Interviewer: The target is a methyltransferase putative zinc binding domain-containing protein from a Candidatus Woesearchaeota archaeon: MSTKPMKPLSKPKQTVDLSKADTLQCEECDNYLFITSYVIKRISAILSPTGQEGLVPVQVYSCGNCGAVPKKLLEGSGLET

The starting design is a 65-residue minibinder: SYMLRHMMENNLRILDMSGDPRLRREYEREAERAMERAERTGDVFRGMRELNKIFIRHFLRMMAN

Modelled complex:
């Protein structure tokens, strides 16, 4: 079949052929391997619940080649800088 | 989804450093709801963003003791 069905008419059996699935690629360089990384956010004493500066390690997935984080992971999350 | 659960479990390991079982239970409860919403909508990246928001809130509470 040259195209995927627009949607299944019913839920088929859970046999999925991964060779027909798209591989997610980095938005910047098309690399397809991702790693778990951390964005370290420095929280000012004013924003901190303790009244002291702090470092918060926020987990993201980043491109293993260029380090780009998928934009949808950052969107509206407070991780934008 | 499997990626969301992996992310939640990594966050739990960090939060467990507090030794506070209530903090862990509250995080788990909120994280499970976020994962359920992601499954209903099919929006895994939104699920990841929600897990991060939940984690930040609980981590800040852990810092406050």
């Amino acid at each position: 079949m040259s195209t995927k069905p627009m949607k299944p008419l019913s839920k088929p059996k859970q046999t999925v052929d991964l060779s027909k699935a798209d591989t997610l690629q980095c938005e910047e360089c098309d690399n397809y391997l991702f790693i778990t990384s951390y964005v370290i956010k420095r929280i000012s004493a004013i924003l901190s619940p303790t009244g002291q500066e702090g470092l918060v390690p926020v987990q993201v997935y980043s491109c293993g080649n260029c380090g780009a984080v998928p934009k949808k992971l950052l969107e509206g999350s407070g991780l934008e800088t | 989804s499997y990626m969301l659960r992996h992310m939640m479990e990594n966050n739990l390991r960090i939060l467990d450093m507090s030794g506070d079982p209530r903090l862990r239970r509250e995080y788990e409860r909120e994280a499970e709801r976020a994962m359920e919403r992601a499954e209903r909508t099919g929006d895994v990246f939104r699920g990841m963003r929600e897990l991060n928001k939940i984690f930040i809130r609980h981590f800040l509470r852990m810092m406050a003791n």

How does it sit?

Designer: Its third helix lies along the target's strand from Val56 to Tyr61, also reaching Pro49 and the region around Leu73. Its first helix meets target Gln59 and Tyr61. All structures and changes in binding here are computed, not measured.

Interviewer: Does Met48Leu + Leu60Glu sacrifice binding strength?

Designer: Yes, predicted strength falls. Met48 rested against target Tyr61 and Leu73, and Leu60 against target Pro49. The variant has no reliable pose, so the cause is unclear.

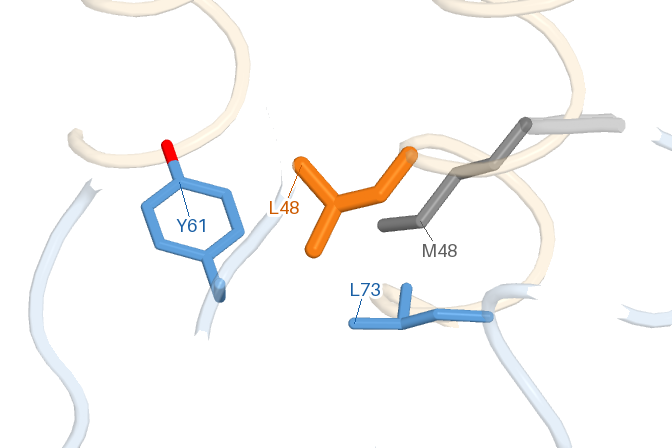
Met48Leu beside target Tyr61 and Leu73, with the old side chain gray, the new orange and target residues blue. Only one of the repeated predictions is pictured each time, with dashes for its possible hydrogen bonds; the description keeps to bonds found in a majority of the models.

Interviewer: If built, would Phe55Tyr + Phe59Tyr beat the starting design?

Designer: Most likely, yes, and it becomes the best design so far. Tyrosine adds a hydroxyl to each ring. Tyr55 hydrogen-bonds to the target's Pro57 backbone and nestles against Pro57 and Val58, where phenylalanine made little contact. Tyr59 still covers target Val56 and Pro57 and adds a bond to the Leu55 backbone.

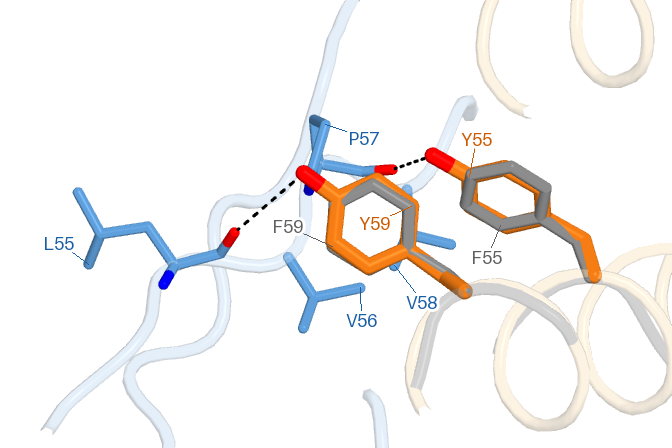
Phe55Tyr + Phe59Tyr along target Leu55 to Val58, with the old binder overlaid on the new pose.

Interviewer: If that design acquires Arg49Asn, which way does binding move?

Designer: Sharply upward, by prediction, so it stays. Arginine bonded to the target backbone at Lys72 and Glu75; asparagine does so at Leu73 and Glu75. Binder Asp43 gains a salt bridge to target Lys72, perhaps because a long, competing positive side chain is gone.

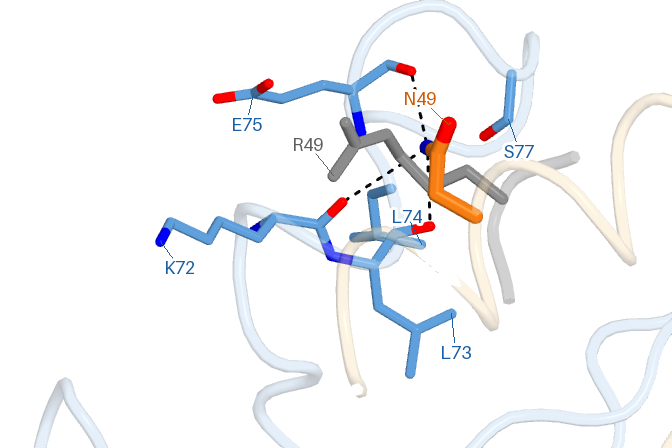
Arg49Asn beside target Lys72 to Glu75 and Ser77.

Interviewer: Would Asn49Gln + Asn52Thr bind any differently?

Designer: Yes, far more weakly in the model. Gln49 still reaches the target backbone, but Thr52 meets target Ser77 and Leu79, giving up asparagine's Val58 contact and Gln59 backbone bond. Losing that hold on the strand may matter, though neither substitution is isolated.

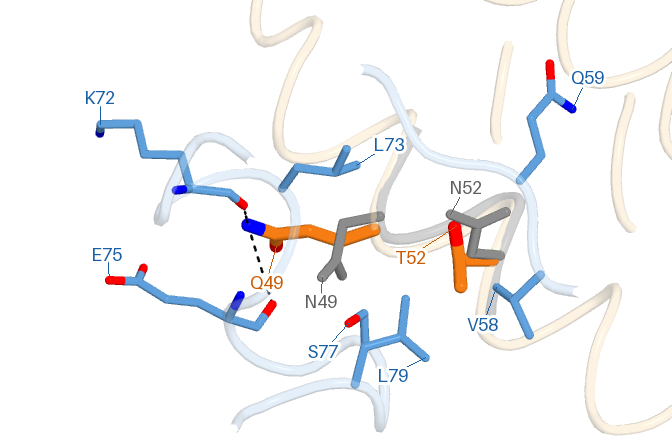
Asn49Gln + Asn52Thr with target Val58, Gln59, Lys72, Glu75, Ser77 and Leu79.

Interviewer: Does Met3Ile + Phe45Leu + Tyr55Trp + Ala64Leu cost strength?

Designer: Yes, the predicted loss is large. Ile3 keeps its contact, but Leu45 loses target Leu24 and Pro70, Trp55 keeps its backbone bond without the packing, and Leu64 leaves target Pro49. The whole pose shifts, making blame hard to assign.

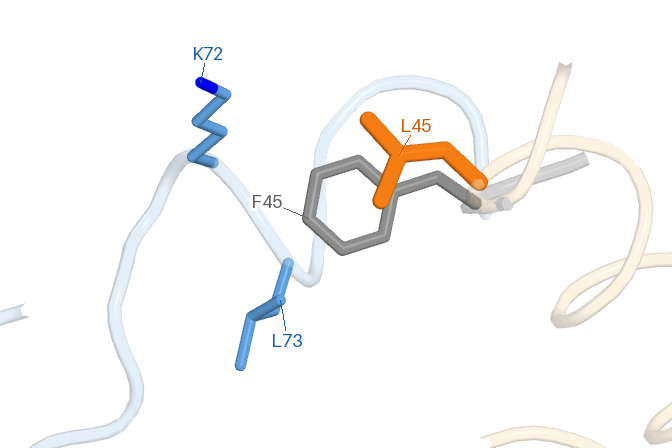
Phe45Leu near target Lys72 and Leu73, with the old binder overlaid on the new pose.

Interviewer: Would a Met7Ser + Lys53Leu variant beat the best design so far?

Designer: Probably not; it is expected to fall far short. Met7 lay against target Gln59, while Lys53 bonded to the target's Glu75 backbone. Serine is shorter and leucine's side chain cannot hydrogen-bond, but without a dependable pose those explanations are guesses.

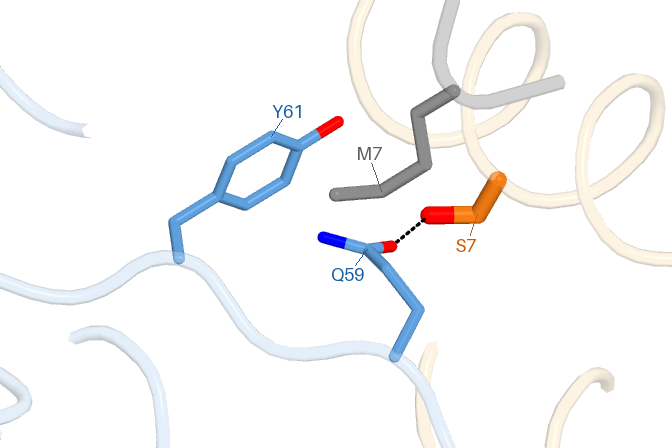
Met7Ser near target Gln59 and Tyr61.

Interviewer: Where would Met7Gln + Glu28Met move binding?

Designer: Upward, the model says, and both carry forward. Gln7 replaces packing against target Gln59 with a bond to its backbone, and binder Asn10 settles against that residue too. Position 28 has no lasting target contact either way, so Gln7 seems the likelier contributor.

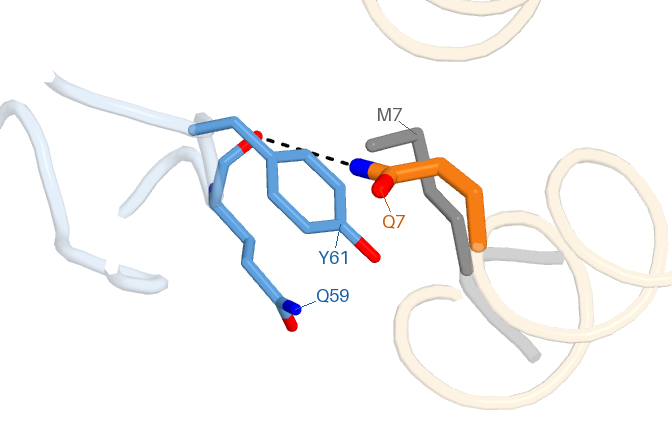
Met7Gln near target Gln59 and Tyr61.

Interviewer: Would Lys53Arg + Leu60Gln make any difference?

Designer: Yes, computed binding is much weaker. Arg53 bonds to the target backbone at Gly76 instead of Glu75, and polar Gln60 gives up leucine's contact with target Pro49. Either could be responsible.

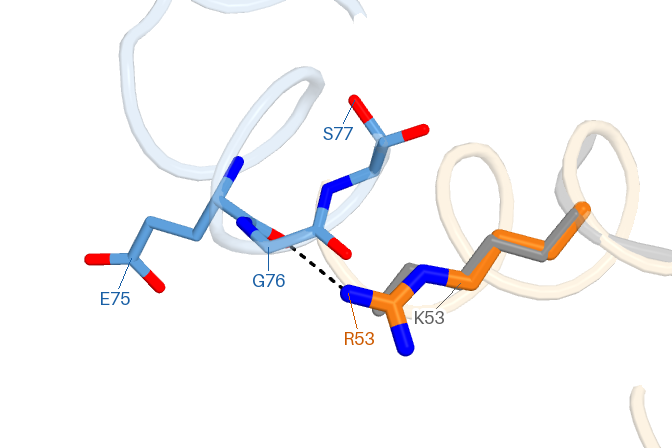
Lys53Arg beside target Glu75, Gly76 and Ser77.

Interviewer: Does Met3Lys + Asp43Arg + Arg46Pro + Asn52Ala sacrifice strength?

Designer: Yes, heavily, by prediction, and no trustworthy pose emerges. The old residues held target Tyr61, Lys72, Glu75 and Gln59, respectively. Arg43 might repel target Lys72, proline could disturb the helix, and alanine lacks Asn52's bonding amide.

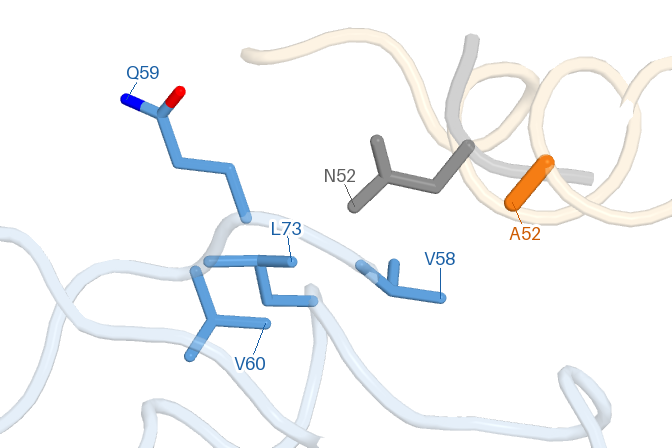
Asn52Ala near target Val58, Gln59, Val60 and Leu73, with the variant overlaid on the earlier pose.

Interviewer: If built, would Arg46Glu + Tyr55Phe come out ahead?

Designer: Probably not; it is predicted to trail badly. Position 46 loses its salt bridge to target Glu75, and Phe55 loses the bond to target Pro57, only grazing the strand. That suggests the hydroxyl matters, though the charge reversal confounds it.

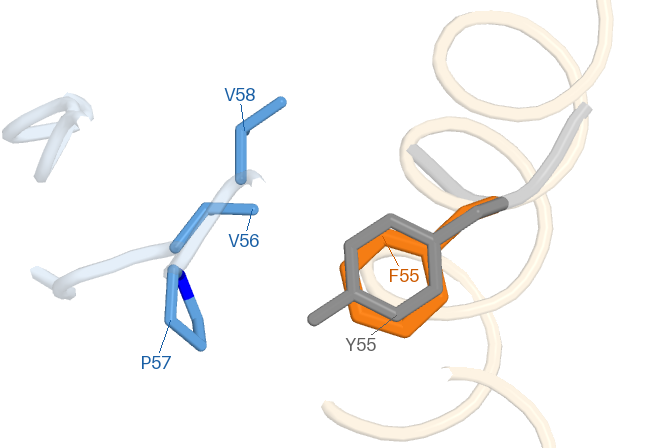
Tyr55Phe beside target Val56, Pro57 and Val58.

Interviewer: And which way would Tyr59Phe alone move binding?

Designer: Probably nowhere; the prediction is about level, so Tyr59 remains. Phenylalanine loses the bond to target Leu55 but still covers Val56 and Pro57, so this hydroxyl appears dispensable.

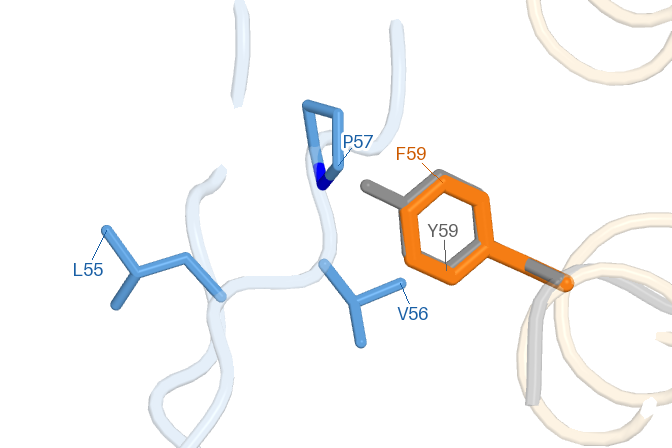
Tyr59Phe beside target Leu55, Val56 and Pro57.

Interviewer: Would Phe45Met + His58Phe bind any differently?

Designer: Essentially no, in the model, and neither is adopted here. Methionine reaches the same target residues as the ring (Leu24, Pro70, Lys72 and Leu73), plausibly through its length and flexibility. Position 58 makes no consistent contact.

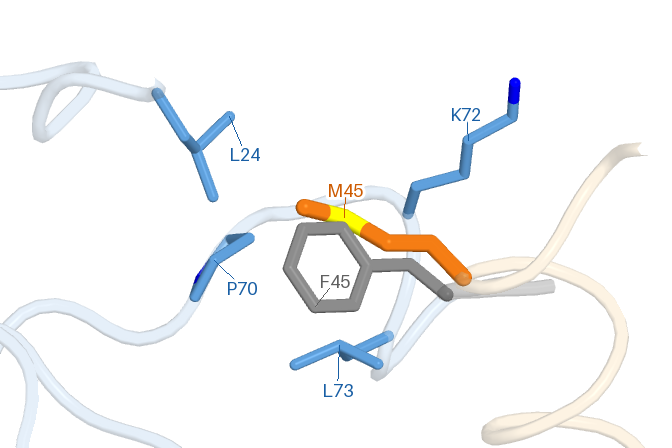
Phe45Met among target Leu24, Pro70, Lys72 and Leu73.

Interviewer: Does Gln7Lys + Tyr59Ala give up strength?

Designer: Yes, a large drop is expected. Lys7 still bonds to target Gln59, although binder Asn10 lets go of it. Ala59 hardly reaches target Val56 and leaves Pro57, so the missing ring is a likely cause.

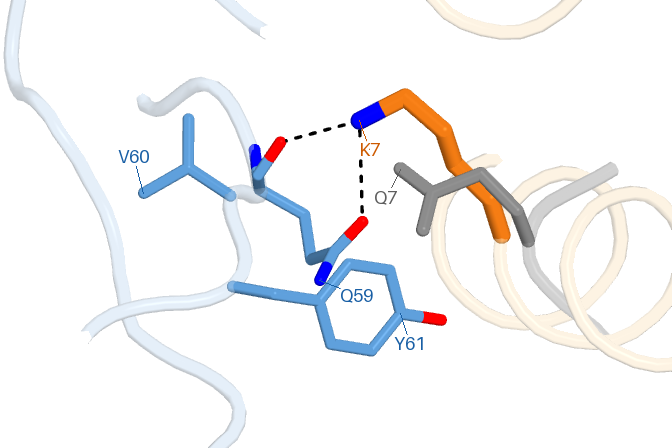
Gln7Lys near target Gln59, Val60 and Tyr61.

Interviewer: Would a Met17Arg + Phe45Met variant beat the best design so far?

Designer: Probably not; they are modelled as about even, so the design is unchanged. Position 17 stays off the interface, and Met45 again preserves phenylalanine's contacts.

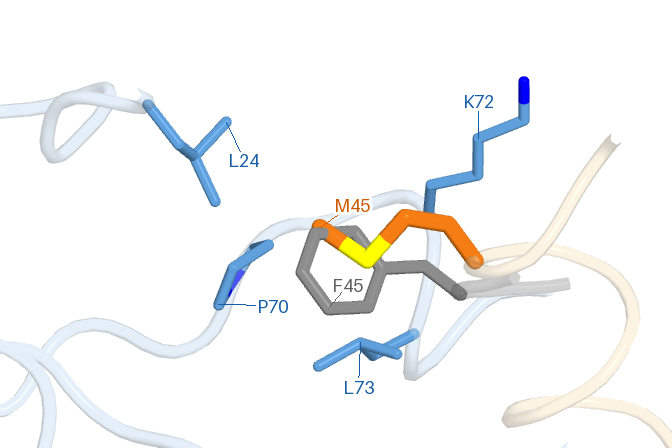
Phe45Met with target Leu24, Pro70, Lys72 and Leu73.

Interviewer: Suppose it acquires Met17Arg + Tyr59Phe. Where does binding go?

Designer: It is predicted to stay flat, and neither is kept. Arg17 finds no steady partner, while Phe59 retains the ring's packing without the bond to target Leu55.

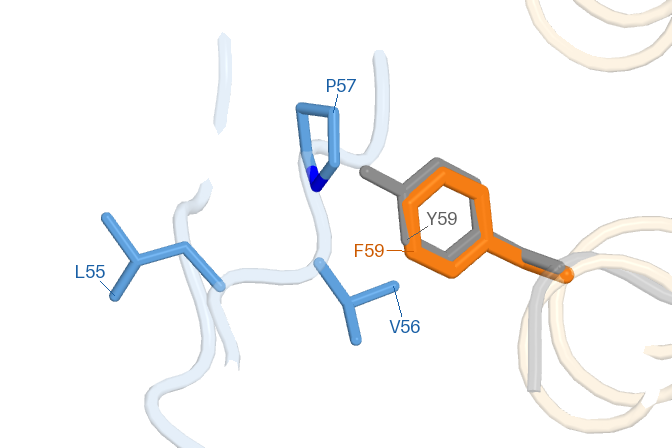
Tyr59Phe with target Leu55, Val56 and Pro57.

Interviewer: Would His6Asp + Phe45Met + Arg46Ile + His58Phe change binding?

Designer: Yes, predicted binding is stronger, and all four carry forward. Arg46 paired with target Glu75 but sat near the like-charged Lys72; isoleucine instead leans on that lysine. Asp6 loses histidine's glancing contact with target Tyr61. Met45 and Phe58 were neutral together earlier, so relief of repulsion at 46 is plausible, though not isolated.

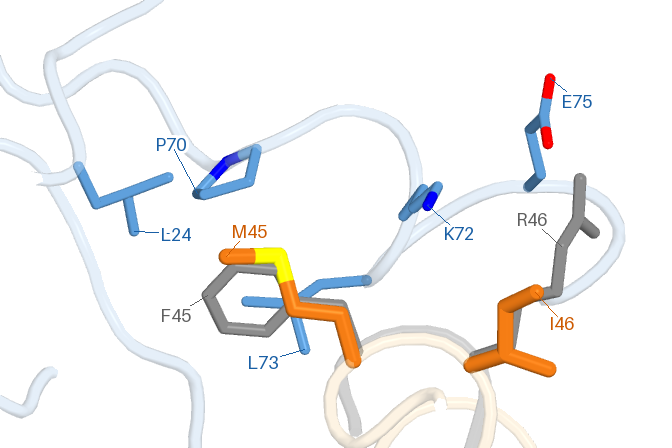
Phe45Met + Arg46Ile among target Leu24, Pro70, Lys72, Leu73 and Glu75.

Interviewer: Does Gln7Ala + Asn10Asp + Tyr59Arg + Ala64Met sacrifice strength?

Designer: Yes, computed strength falls steeply. Ala7 and Asp10 scarcely meet target Gln59, and Gln7's backbone bond is gone. Arg59 keeps the bond to target Leu55 but no longer covers Pro57, while Met64 stays on target Pro49. A looser grip on the strand may explain it.

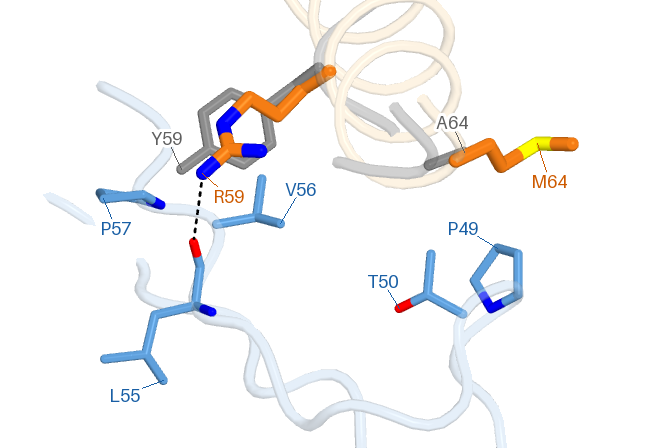
Tyr59Arg + Ala64Met near target Pro49, Thr50 and Leu55 to Pro57.

Interviewer: Which design is best overall?

Designer: The one carrying His6Asp + Met7Gln + Glu28Met + Phe45Met + Arg46Ile + Arg49Asn + Phe55Tyr + His58Phe + Phe59Tyr. It has a confidently modelled interface and is predicted to bind far better than the start: SYMLRDQMENNLRILDMSGDPRLRREYMREAERAMERAERTGDVMIGMNELNKIYIRFYLRMMAN

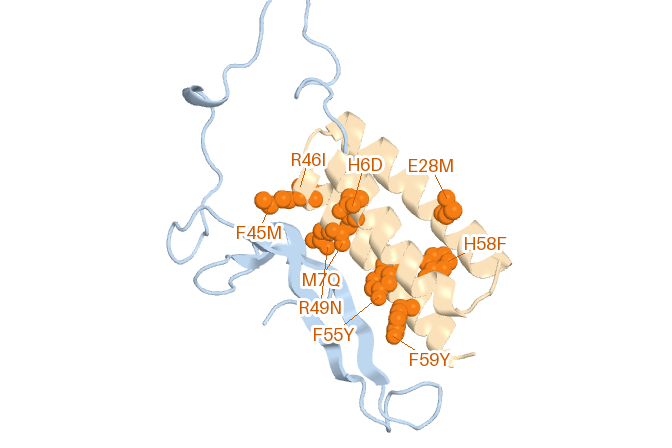
The final complex, with the target pale blue, the binder pale orange and side chains that differ from the start as orange spheres.

Interviewer: What does this target want from a binder?

Designer: The predictions favor side chains that hydrogen-bond to its exposed backbone, with nonpolar packing alongside. Along the strand, that means binder Gln7, Asn52 and Tyr55, plus an aromatic ring at 59, with or without the hydroxyl. Around target Lys72 to Glu75, they favor binder Asn49, the only gain traced to a single substitution, alongside Asp43, Met48, Lys53, phenylalanine or methionine at 45, and probably isoleucine at 46.

They disfavor arginine at 49. With less certainty, because the substitutions came in groups, they also argue against removing the ring at 59, replacing Asn52, Lys53 or Tyr55, and making Leu60 polar.